The target is a DUF2378 family protein from Bacteroidota, possibly a single domain of it: MQVKGTSIITTRDFVKETFPSKYNDWVKSLPAESKKLYEGHVRVSDWYEIKPAYYEPMDKIVEQFFSFNPQKAGEEMGKFSAKVALTGIYKVFLFVATPQYLMKRASRMVETFYVPSEVEVVETASKMAVMKIKKFDGITKTLEYRFAGWCVKALELCNCKNISYKITSHISSGQPATNIEFRWE

The starting design is a 66-residue minibinder: GVRREDLDPANFTPERRETLGRLFDYMVANDIEEGPPIRPEFTPDEKEFLLLLFESYGYTLNFVPV

The target site is mostly helical. It has a hydrophobic patch (I89, Y90, V92, F93, F95, V96, Y101, M109, F113), two arginines (R105, R108), and K4 on a strand. The binder meets it with two helices and their neighboring loops. All structures and outcomes described here are computational predictions, not measurements. Edited positions are always the binder's, and the residues they contact are the target's.

The first candidate changes R to W at position 17, in helix 1, and L to R at position 51, in helix 2. R17 hydrogen-bonds to the V96 backbone, while L51 has no lasting contact. The candidate scores above the start and becomes the running best. W17 lies against V96, A97 and Y101, with a backbone hydrogen bond to Y101. Its broad ring plausibly suits this nonpolar surface, though R51, still clear of the target, may also contribute.

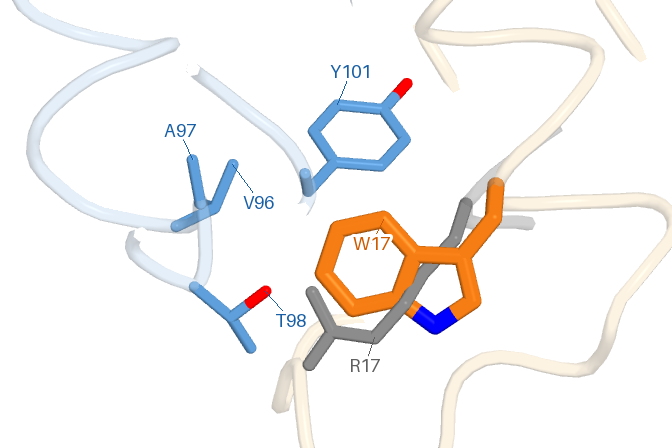
R to W at position 17 beside target V96, A97 and Y101, with the old side chain gray, the new one orange and the target blue. Throughout, dashed lines are the polar contacts of just the one model drawn; a bond that most other predictions lack is treated as absent in the text.

Next come F to H at position 24 and Y to F at position 57. F24, in helix 1, touches Y90, F93 and R105; Y57, in helix 2, touches V92, F95 and V96. The pair is predicted to be harmless, but is not adopted. Both rings keep their partners, and H24 also reaches M109, suggesting that a similar aromatic can serve at either position.

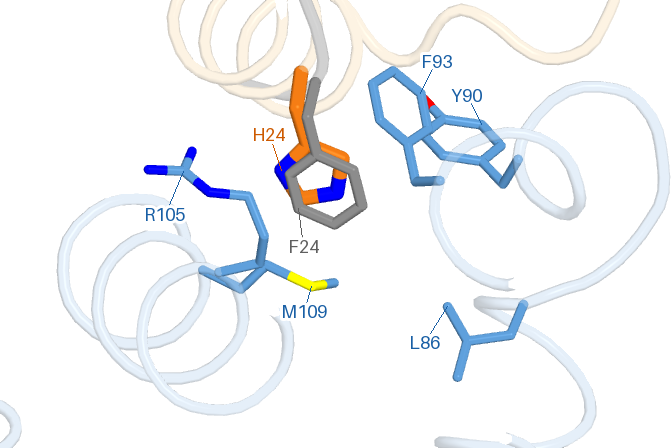
F to H at position 24, with target Y90, F93, R105 and M109.

The third candidate has P to H at position 40, in a loop, and E to A at position 55, in helix 2. Neither old residue engages the target consistently. This is a better predicted binder, and both edits are carried forward. The new residues also stay off the target, and although binder E34 picks up target I89, the contacts offer no clear explanation.

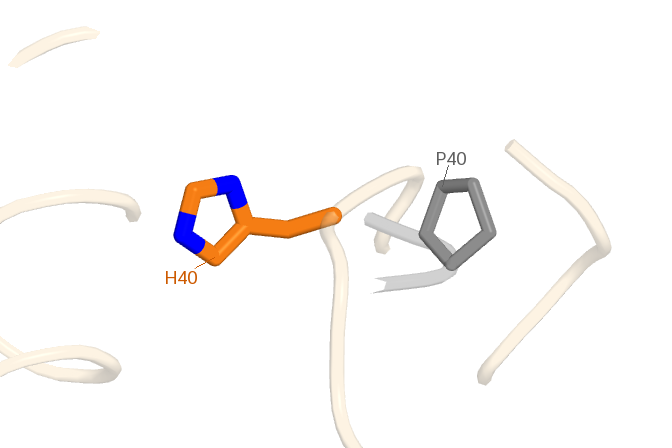
P to H at position 40, with the old binder overlaid on the new pose and no target residue close enough to draw.

Helix 1 then receives F to A at position 24 and M to L at position 27. F24 rests against Y90, F93, R105 and M109, and M27 against I89, Y90 and F93. The candidate scores far below the running best. L27 preserves the methionine's contacts, but A24 retains only F93, so the missing ring is the likelier cause.

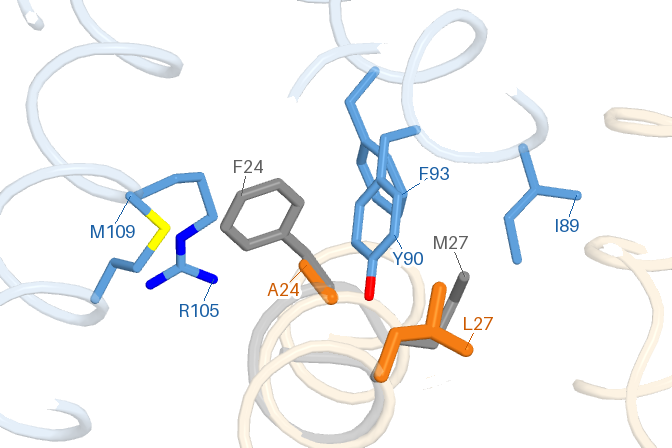
F to A at position 24 and M to L at position 27, with target I89, Y90, F93, R105 and M109.

The next edits are F to L at position 12, a loop residue touching V96, and F to L at position 54, which meets I89, V92 and F93 from helix 2. Together they are predicted to be very harmful. L12 leaves V96, while L54 and binder M27 both lose target F93. Leucine is hydrophobic but apparently lacks the ring's reach at one or both positions.

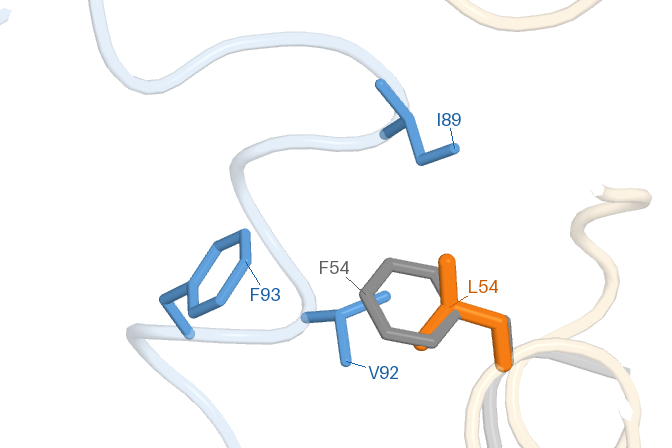
F to L at position 54, with target I89, V92 and F93.

Another candidate combines F to A at position 12 with E to D at position 33, a loop residue that only grazes I89. It scores below the running best. D33 is just as peripheral, whereas A12 gives up the contact with V96, which probably accounts for the decline.

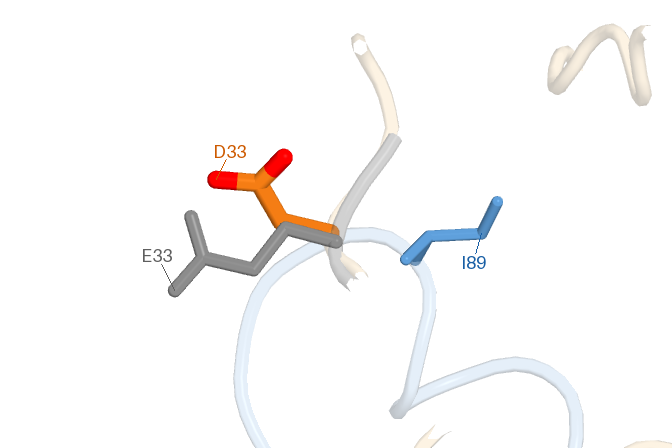
E to D at position 33, with target I89.

The same loop now takes D to E at position 31 and E to I at position 34. D31 forms a salt bridge with K4, hydrogen-bonds to T6 and touches V44; E34 leans on I89. The result is a much poorer predicted binder. E31 keeps its partners, I34 shifts to V92, and binder F12 loses target V96. The binder may sit differently, but these modest changes do not fully explain the drop.

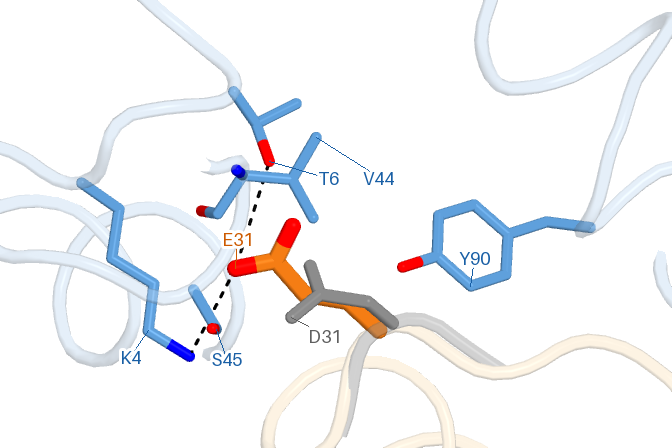
D to E at position 31, with target K4, T6 and V44.

E to N at position 34 is paired with F to H at position 54, replacing residues that both touch I89; F54 also meets V92 and F93. The candidate scores far below the running best. Its placement on the target is too uncertain to assign contacts. A polar ring may fit the hydrophobic patch poorly, though N34 could share the blame.

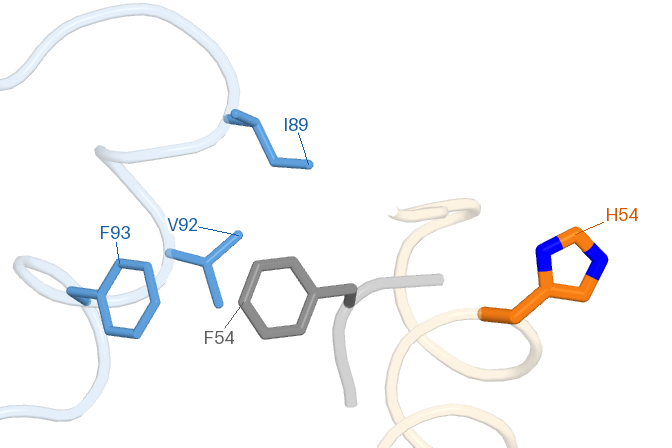
F to H at position 54, overlaid on the earlier design's pose, with target I89, V92 and F93.

The following candidate has F to W at position 12, beside V96, and I to M at position 32, a loop residue whose backbone hydrogen-bonds to Y90. It scores about level with the running best, which stays in place. Both interactions survive. Tryptophan seems to supply the reach that leucine and alanine lack, and a backbone bond need not depend on the side chain.

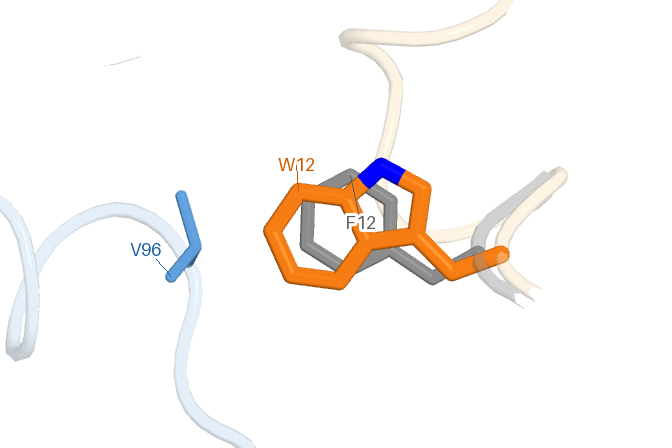
F to W at position 12, with target V96.

A to K at position 10 and P to D at position 36 alter loop residues with no persistent target contact. The edits are predicted to be helpful and join the running best. Neither new residue engages the target, and binder F24 loses target Y90, so the contacts leave the gain unexplained.

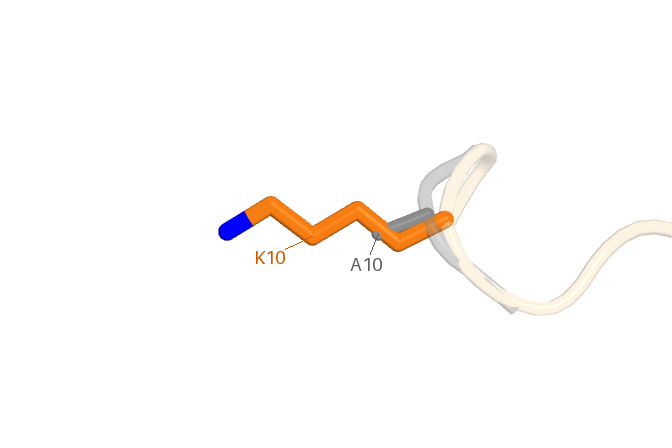
A to K at position 10, with no target residue close enough to draw.

Next are F to S at position 12, the partner of V96, and L to Q at position 61, a loop residue at the fringe of I89. This candidate is a far poorer predicted binder. S12 no longer holds V96, Q61 remains marginal, and binder F54 loses target I89. The pattern again points to an aromatic at position 12, although Q61 might disturb the binder's own packing.

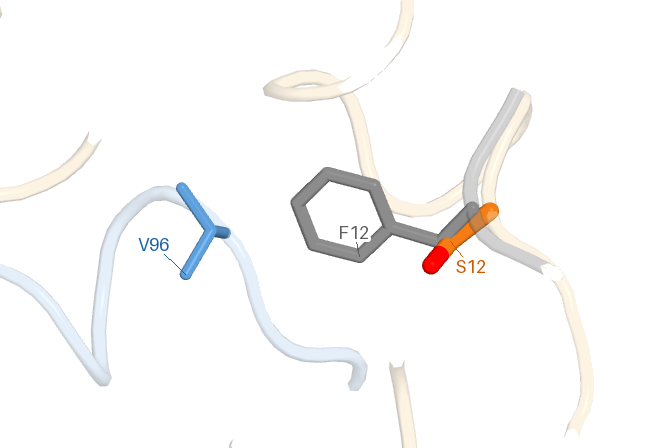
F to S at position 12, with target V96.

D to E at position 25 comes with F to D at position 54. D25, in helix 1, forms salt bridges with R105 and R108, while F54 covers I89, V92 and F93. The combination is predicted to be severely harmful, and no reliable binding arrangement emerges. Burying a charge against hydrophobic residues is costly, making D54 the main suspect.

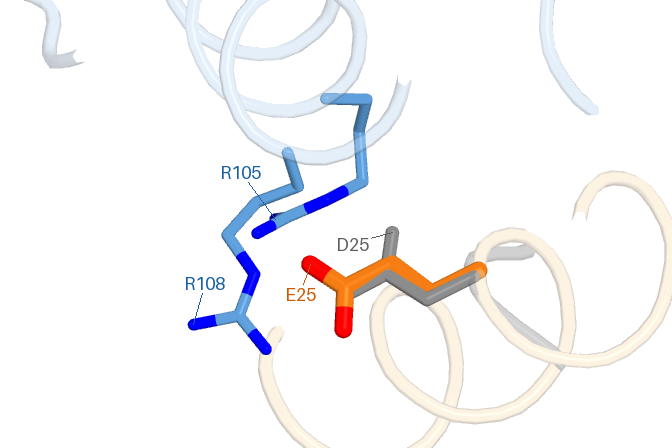
D to E at position 25, overlaid on the earlier design's pose, with target R105 and R108.

Two further edits in helix 1 are L to W at position 20, which touches F93, and A to D at position 29, whose backbone hydrogen-bonds to K4. The candidate scores far below the running best. W20 spreads over V92, F93, V96 and Y101, and D29 trades K4 for a salt bridge with R108 and a hydrogen bond to T112. Binder L23, however, loses target F93. Despite the added contacts, the larger residues may push the helix out of its best fit.

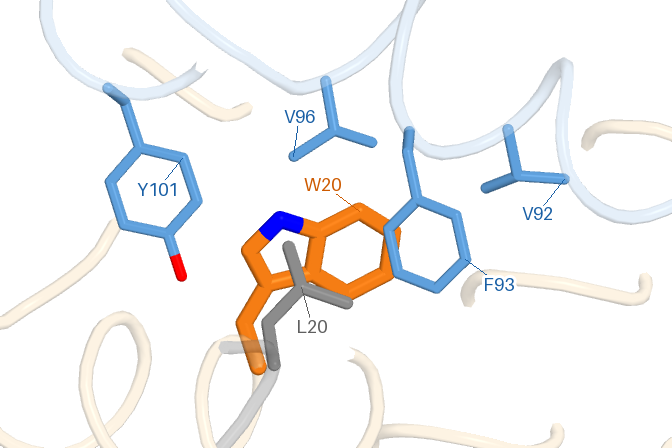
L to W at position 20, with target V92, F93, V96 and Y101.

D to E at position 25, between R105 and R108, returns with L to M at position 61, at the edge of I89. The result is a poorer predicted binder. E25 keeps the salt bridge to R105 but merely touches R108, M61 stays peripheral, and binder F12 loses target V96. The shorter aspartate probably spans the arginines better. E25 still allows a defined pose here, which further implicates D54 in the preceding candidate with this edit.

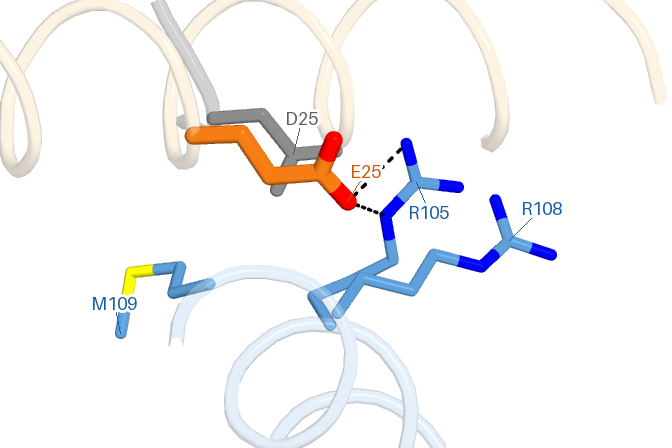
D to E at position 25, with target R105, R108 and M109.

The next candidate has W to L at position 17, which contacts V96, A97 and Y101, and F to K at position 24, which contacts F93 and R105. These edits are predicted to be strongly harmful. L17 keeps only Y101, K24 keeps only F93, and binder V28 loses target M109. Both rings are gone, and the lysine may also be repelled by R105.

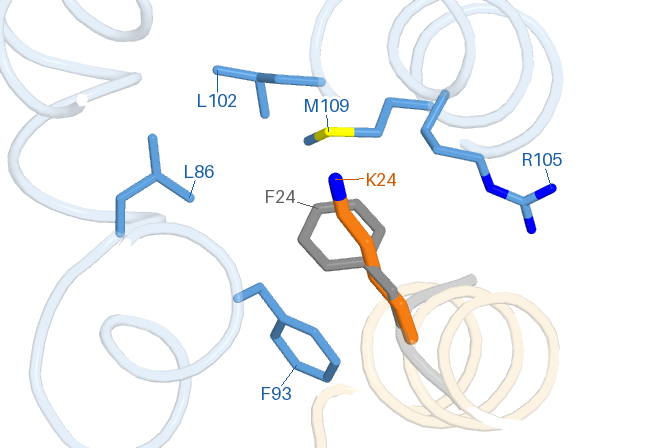
F to K at position 24, with target F93, R105 and M109.

R to P at position 4 and V to P at position 66 affect the binder's ends, neither of which holds on to the target. The pair is predicted to be harmless and is not kept. The prolines likewise stay off the interface, consistent with the unchanged outcome.

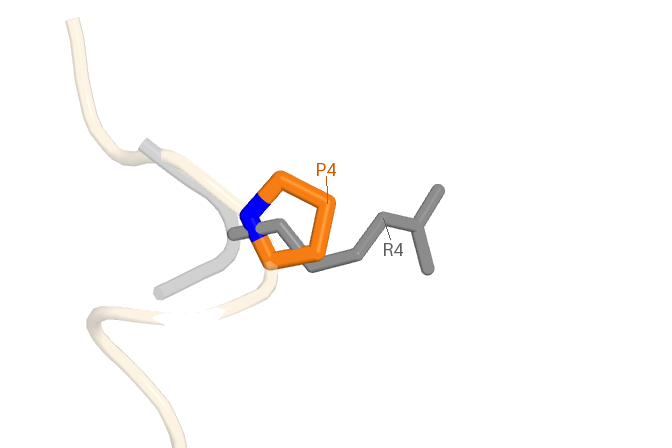
R to P at position 4, with no target residue close enough to draw.

L to R at position 20 is tried with M to V at position 27. Both old residues touch F93, and M27 also meets I89 and Y90. The candidate scores far below the running best. R20 hydrogen-bonds to Y101 and the F93 backbone and reaches V96, while V27 keeps the methionine's partners. Those bonds may not repay partial burial of a charge, and the short, branched valine may weaken the helix.

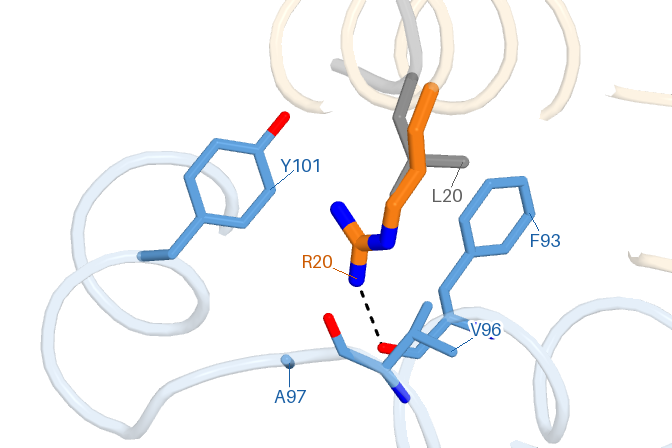
L to R at position 20, with target F93, V96, A97 and Y101.

The best design overall is a far better predicted binder than the start, with a confidently modelled interface. It carries six edits: A to K at position 10, R to W at 17, P to D at 36, P to H at 40, L to R at 51 and E to A at 55. Of these, only W17 steadily contacts the target.

Its sequence is: GVRREDLDPKNFTPERWETLGRLFDYMVANDIEEGDPIRHEFTPDEKEFLRLLFASYGYTLNFVPV

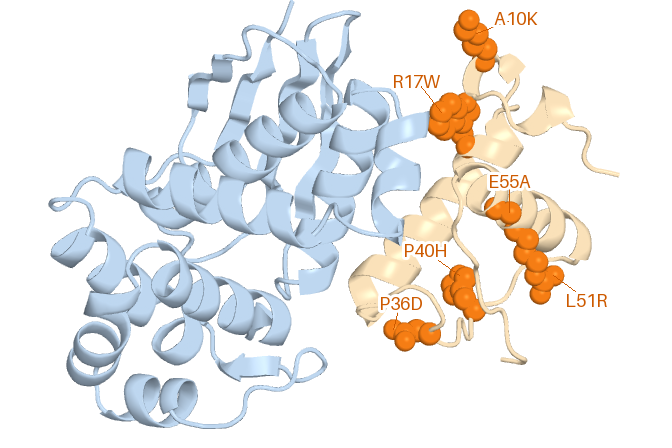
The final complex, with the target pale blue, the binder pale orange and the side chains that differ from the start as orange spheres.

The predictions favor a binder that covers this target's hydrophobic patch with aromatic rings: F or W at position 12 against V96, W at 17 against V96, A97 and Y101, F or H at 24 against F93 and R105, F at 54 against I89, V92 and F93, and Y or F at 57 against V92, F95 and V96. Binder L20, L23, M27, V28 and Y59 complete the nonpolar cover. Among polar positions, the predictions favor aspartate at 25, bridging target R105 and R108, and leaving binder D31 and E34 as they are. They disfavor smaller nonaromatic residues at 12, 24 and 54, polar or charged ones at 54, and tryptophan or arginine at 20, even when these add contacts. Because edits come in pairs, each single-position preference remains an inference.